# A nanobody against a ribonuclease P protein

The target was the ribonuclease P protein component from Chloroflexota: MLNRKFRLTRSNDFQRVKQKGTSFAHPIMILIKLPNPDPLLRIGISAGRTVGNAVLRNRAKRRMRASLKGFIPQLQIGWDLVFLARKPITDATYTELIGAEKQLLERAGLFKHENESSSG

The starting nanobody was: EVQLVESGGGLVQPGRSLTLSCAASGFTAGTYLEGWYRQAPGKQRELVAAIYETITYYADSVKGRFTISRDNAKNSIYLQMNSLRPEDTALYYCAKWRVDETGDTIWILAAYWGQGTQVTVSS

The site combined a target strand, L41 to I45, with a helical surface running from K61 to Q74, flanked by the target's N-terminal segment and several loops. Binder CDR3 residues D104, I106 and I108 made backbone hydrogen bonds with the strand, while CDR2 lay against the helical surface. Numbering is sequential along each chain and follows no antibody scheme. All structures and binding effects here were computed, and experiments might show otherwise.

## CDR3 at the target's N-terminus and strand

The first design carried D100Y, and its affinity was estimated to be higher than that of the starting nanobody. Binder D100 had formed a salt bridge with target R10, whereas the tyrosine rested against target L2. An exposed ion pair competes with water, so covering a nonpolar side chain may have been worth more here. This design became the current lead.

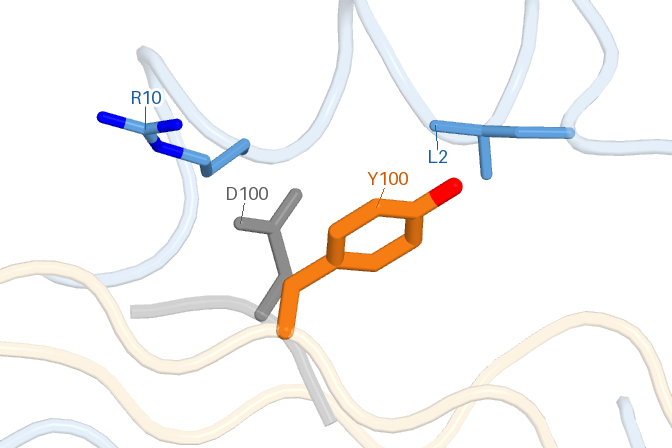
D100Y near target L2 and R10, with the old side chain in gray, the new one in orange and target residues in blue. The close-ups each come from a single predicted structure, whose polar contacts are dashed; the description keeps to bonds found in a majority of the models.

The prediction for I108F was that it would make binding weaker. Binder I108 had both hydrogen-bonded to the backbone of target L41 and packed against that residue. With phenylalanine, the binder could not be placed reliably. A rigid ring may fit poorly where paired backbones limit the room for a side chain, and I108 was retained.

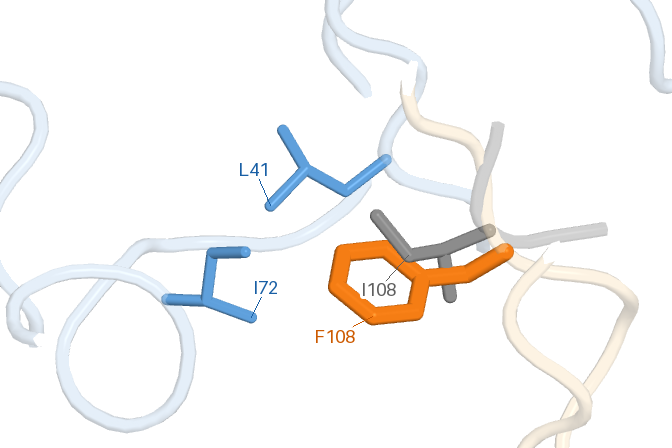
I108F with target L41 and I72.

Between the current lead and the I106R design, the better predicted binder was the lead, by a wide margin. Binder I106 had paired with the backbone of target I43, its side chain touching target R65 and I72. The arginine design gave no dependable structure, but a positive charge would plausibly be unwelcome between a nonpolar residue and another arginine.

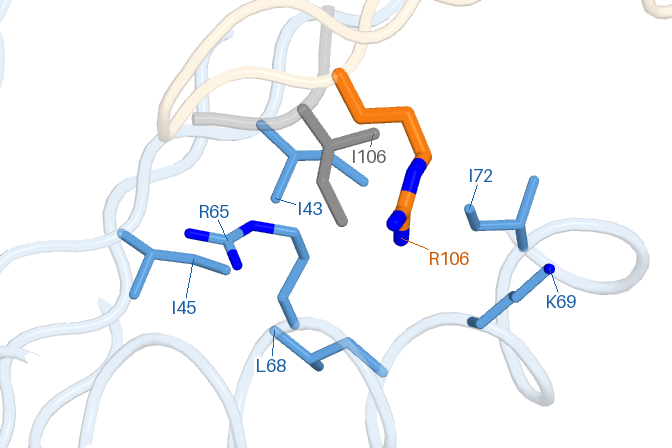
I106R among target I43, I45, R65, L68, K69 and I72.

## The CDR3 flank and the CDR2 face

With A111V, affinity was estimated to fall below that of the current lead. Binder A111 had only grazed P39 in a target loop, and the valine design's binding geometry was uncertain. So light a contact did not explain the loss, though valine's branching close to the backbone may have disturbed CDR3.

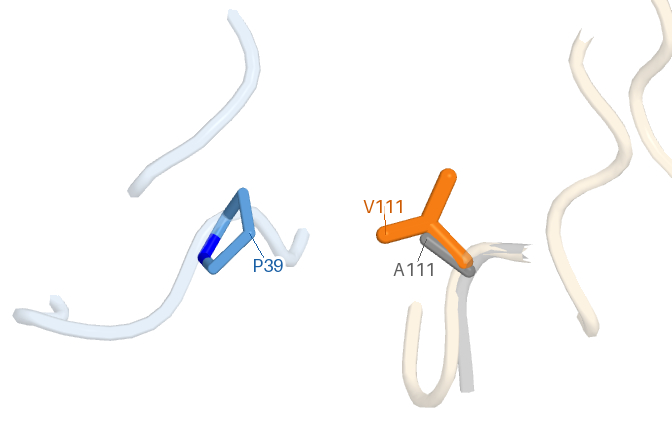
A111V near target P39, with the variant laid onto the earlier design's pose.

As modelled, A50F would make binding much weaker. Binder A50, in CDR2, had just reached target P73, and no trustworthy arrangement emerged for its replacement. A marginal contact need not mean that there is a cavity to fill, and the ring may have crowded the target or neighbouring binder residues.

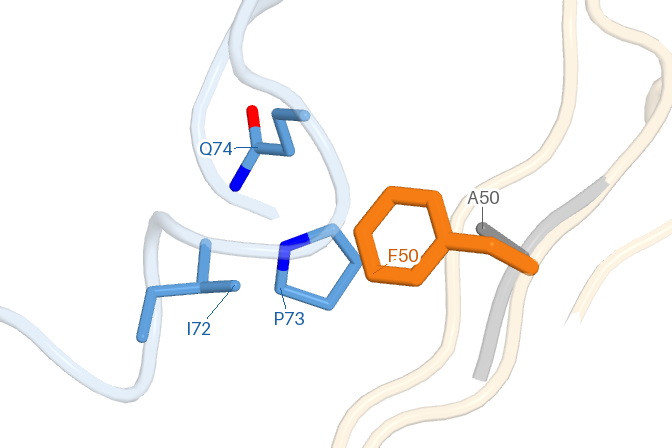
A50F beside target I72, P73 and Q74, with the variant laid onto the earlier design's pose.

Of the Y52R design and the current lead, the lead was expected to bind far better. Binder Y52 had lain across target K69, I72 and P73, while the arginine design had no well-defined placement. An aromatic ring can cover both nonpolar residues and the hydrocarbon stem of a lysine. Arginine probably did this poorly, and would also bring like charge toward target K69.

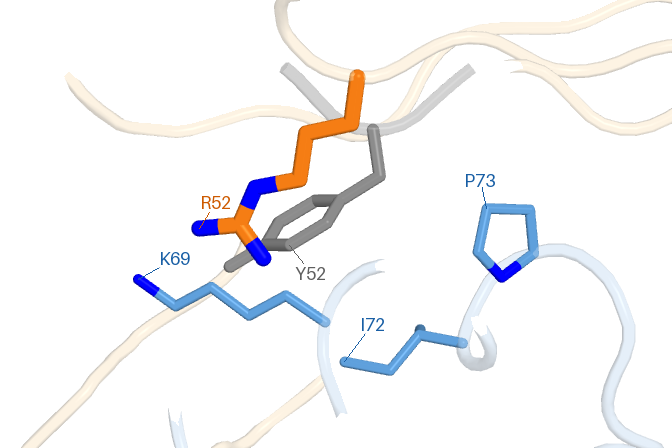
Y52R with target K69, I72 and P73.

The A111P design's affinity was estimated to exceed that of the current lead. Where alanine had brushed target P39, proline brushed target I77, and the binder shifted on the site. Binder Y100 gained packing against target F6, as did binder W107 against target L40. Meanwhile binder L47 left target K112, and binder Y52 and I55 left target P73.

Proline restricts the backbone, so the benefit may have come from setting the course of CDR3 in a way that valine could not. A111P was carried forward with D100Y.

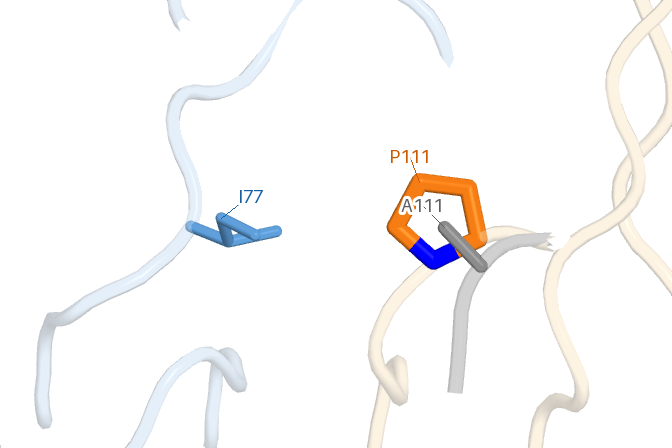
A111P near target I77, with the old binder laid onto the new pose.

## The strand and the adjoining helical surface

According to the prediction, I106D would weaken binding greatly. In the current lead, binder I106 paired with the backbone of target I43 and touched target I72. The aspartate design could not be positioned with confidence. Since charges of both signs had fared badly, this position probably needed a nonpolar side chain, despite the basic target residues nearby.

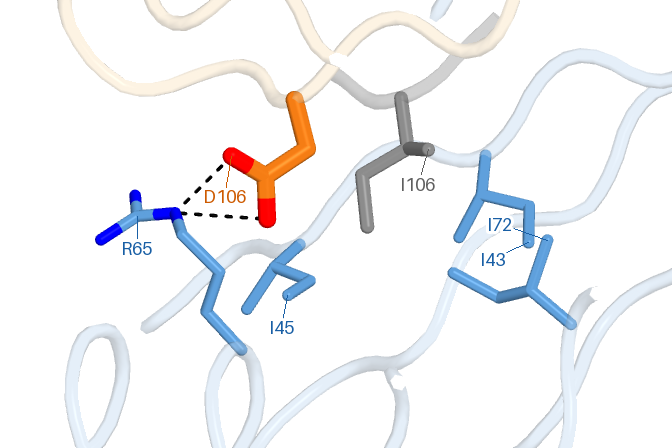
I106D among target I43, I45, R65 and I72.

When Y57G was compared with the current lead, the lead was the better predicted binder. Binder Y57 had leaned on target Q74, but glycine made no lasting contact, and binder Y100 also lost its packing against target F6. Removing the ring gave up contact surface and may have loosened CDR2.

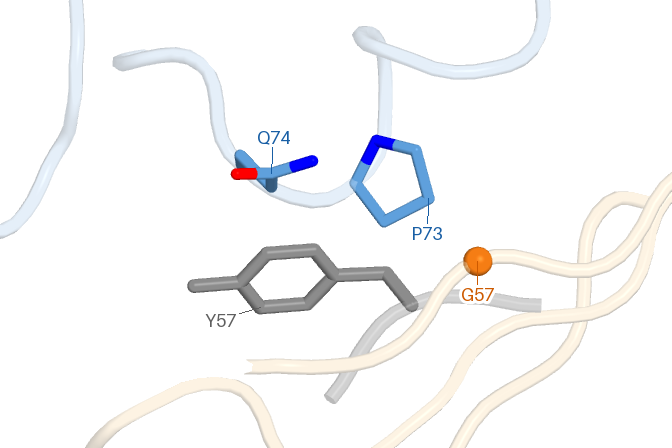
Y57G beside target P73 and Q74.

For L33Y, in CDR1, the estimated affinity was lower than the current lead's. Binder L33 had packed against target I72 and P73. Tyrosine kept both contacts, added packing against target K69 and hydrogen-bonded to its backbone. These gains did not account for the outcome; fitting a larger ring and stripping water from its hydroxyl may have cost more than they returned.

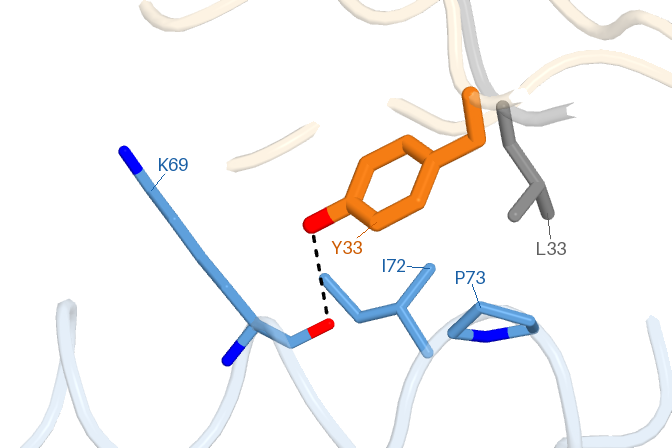
L33Y with target K69, I72 and P73.

## CDR3 side chains around the strand pairing

W107I was predicted to make binding much stronger. Binder W107 had spread over target K5, F6, L40 and R42. Isoleucine kept only target F6 and R42, while binder D104 gained packing against target I45.

Position 107 lay between two binder residues paired with the target strand. Side chains branched at the β carbon favor an extended backbone, so isoleucine may have supported that pairing better than the bulky indole did, despite its shorter reach. W107I joined the current lead.

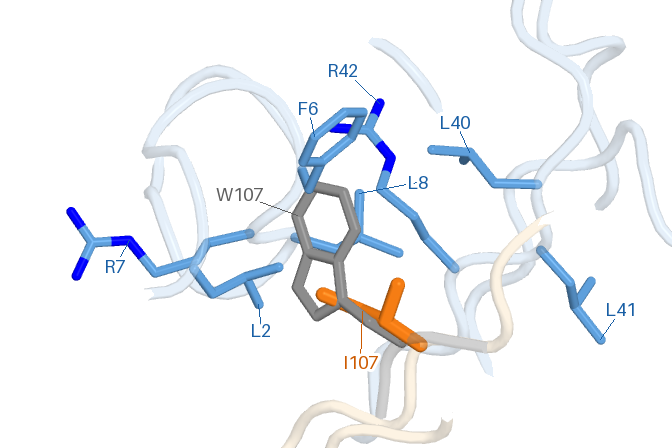
W107I among target L2, F6, R7, L8, L40, L41 and R42.

Between this new lead and the W97Q design, the better computed binder was W97Q. Both side chains only skimmed target I77 and K112. Elsewhere, binder I55 regained target P73, while binder A50 and Y57 lost it. The direct contacts offered no explanation, although removing a large ring may have let neighbouring residues settle differently. W97Q was also carried forward.

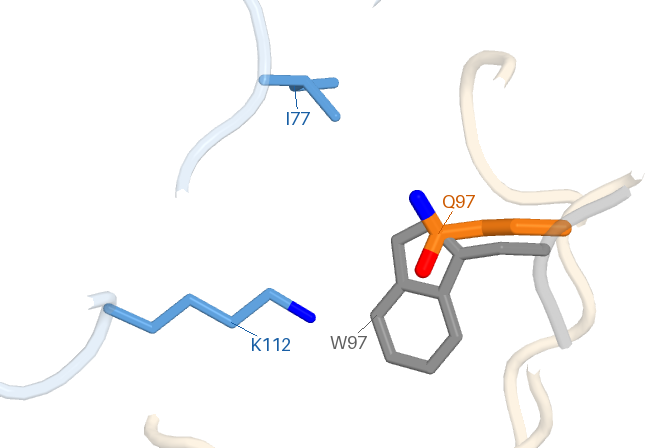
W97Q near target I77 and K112.

The T105V design's affinity was estimated to be close to that of the current lead. Binder T105 had touched target T9, whereas valine touched target L8. The two side chains have nearly the same shape, and exchanging a hydroxyl for a methyl group apparently mattered little. The lead kept its threonine.

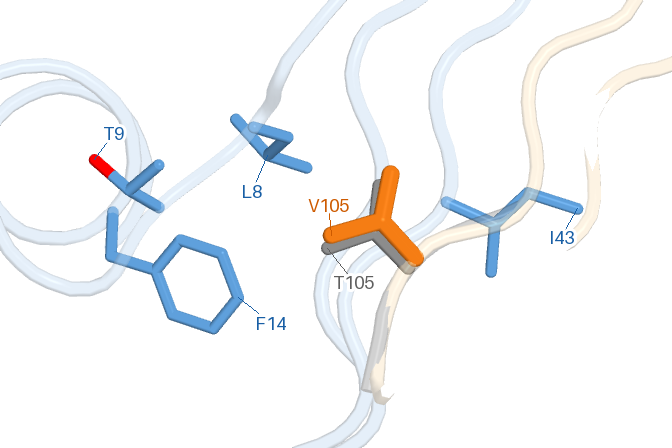
T105V with target L8, T9, F14 and I43.

On the prediction for T105Q, binding would be essentially no different. The longer glutamine reached target F14 in place of target T9. Three side chains had thus found different partners with similar results, suggesting a tolerant position, and T105 again stayed.

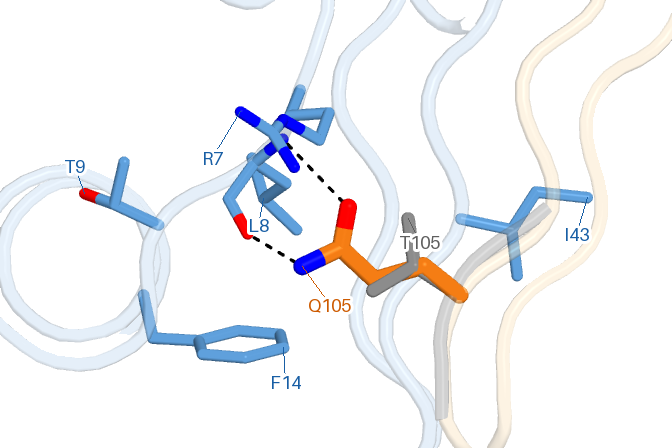
T105Q with target R7, L8, T9, F14 and I43.

Of the current lead and the Y100I design, neither was predicted to be clearly the better binder. Binder Y100 now lay against target F6, and isoleucine lay against target L2 instead. Together with D100Y, this suggested that nonpolar contact with the target's N-terminal segment counted for more than an aromatic ring as such. Y100 was retained.

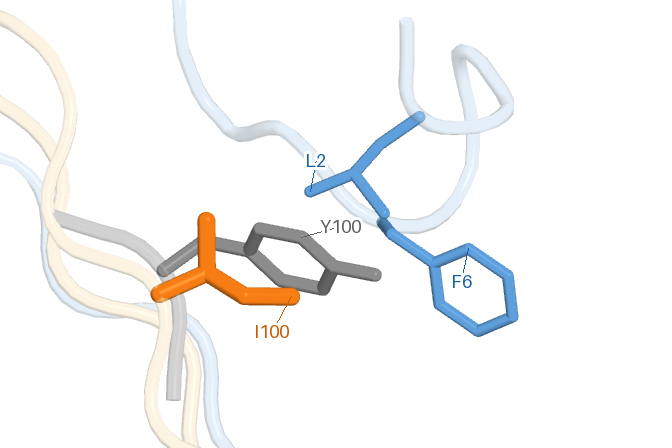
Y100I beside target L2 and F6.

## Packing around target K69, I72 and R42

With Y52F, the estimated affinity stayed near that of the current lead. Both rings covered target K69 and I72. Binder Y57 gained a hydrogen bond to target H113, while packing was lost between binder I55 and target P73 and between binder I106 and target I43. Set beside Y52R, the result implied that the ring mattered and its hydroxyl was dispensable. The lead was unchanged.

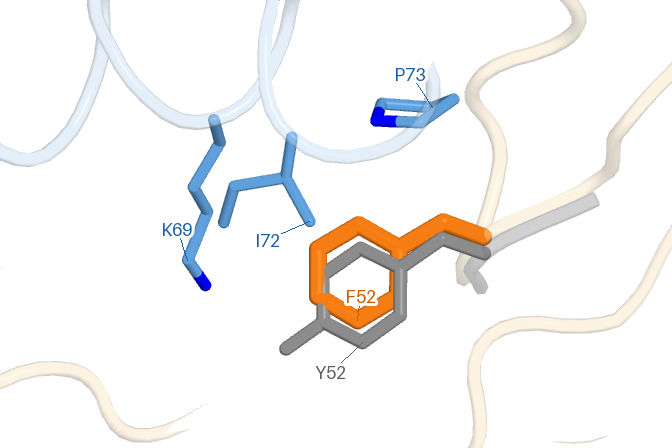
Y52F with target K69, I72 and P73.

I107V was expected to leave binding about the same. Binder I107 had contacted target F6 and R42, and the shorter valine kept only the arginine. Valine is also β-branched, which fitted the idea that backbone preference mattered more here than reach. The lead kept I107.

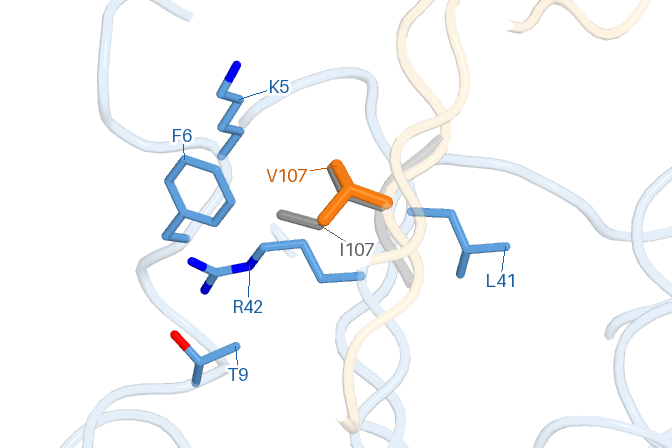
I107V among target K5, F6, T9, L41 and R42.

L33Y was made again, now alongside W107I and W97Q, and the current lead was by far the better predicted binder of the two. As before, tyrosine kept leucine's contacts with target I72 and P73, packed against target K69 and hydrogen-bonded to its backbone. This time the binder shifted. Its L47 gained target P73, but its Y37 lost a hydrogen bond to target K112, its Y52 left target I72, and its I55 left target G70. The larger side chain seemed to make its own contacts at its neighbours' expense.

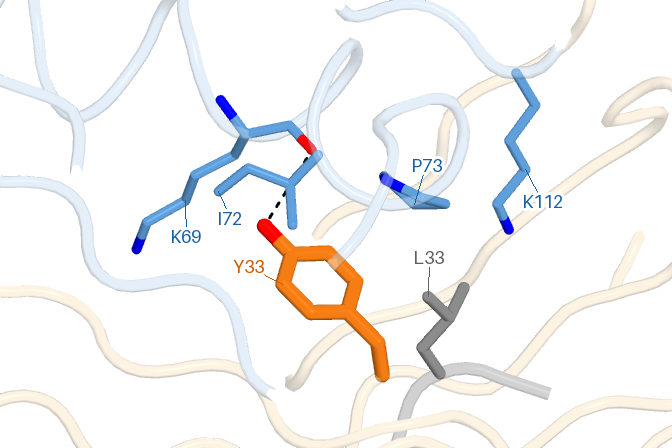
L33Y with target K69, I72, P73 and K112.

## The interface as a whole

The best design of the series combined W97Q, D100Y, W107I and A111P, and was predicted to bind far better than the starting nanobody. Its sequence was: EVQLVESGGGLVQPGRSLTLSCAASGFTAGTYLEGWYRQAPGKQRELVAAIYETITYYADSVKGRFTISRDNAKNSIYLQMNSLRPEDTALYYCAKQRVYETGDTIIILAPYWGQGTQVTVSS

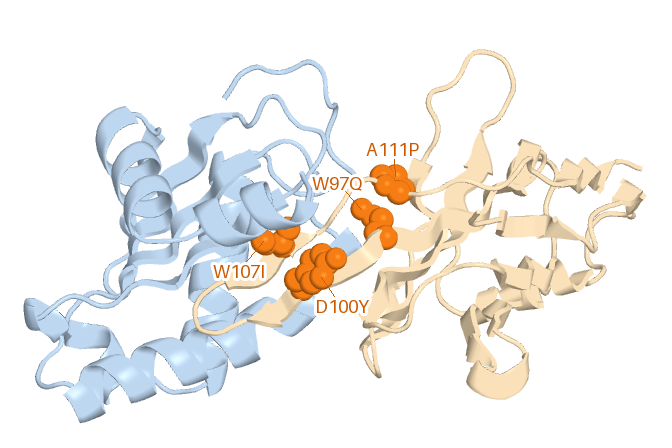
The final complex, with the target in pale blue, the binder in pale orange and side chains that differ from the start as orange spheres.

This interface was modelled with confidence. Binder D104, I106, I108 and A110 paired backbone to backbone with target I45, I43, L41 and P39, respectively. Target I72 was surrounded by binder L33, Y52, I106 and I108. Salt bridges joined binder E53 and E101 to target K69, and binder D104 to target K61 and R65, although no mutation tested their worth.

For this target, the predictions favored an extended CDR3 along the strand, with isoleucine at binder positions 106 and 108, a compact β-branched residue at 107 and proline at 111. Against the helical surface they favored leucine at binder position 33, an aromatic ring at 52 and tyrosine over glycine at 57. They also preferred a side chain capable of nonpolar packing at 100 and glutamine over tryptophan at 97, while leaving latitude at 105.

They disfavored either charge at binder position 106, arginine at 52, valine at 111, and bulky aromatic rings at 33, 50, 107 and 108. At 33 and 107, the smaller aliphatic side chain was favored even though the ring touched more of the target.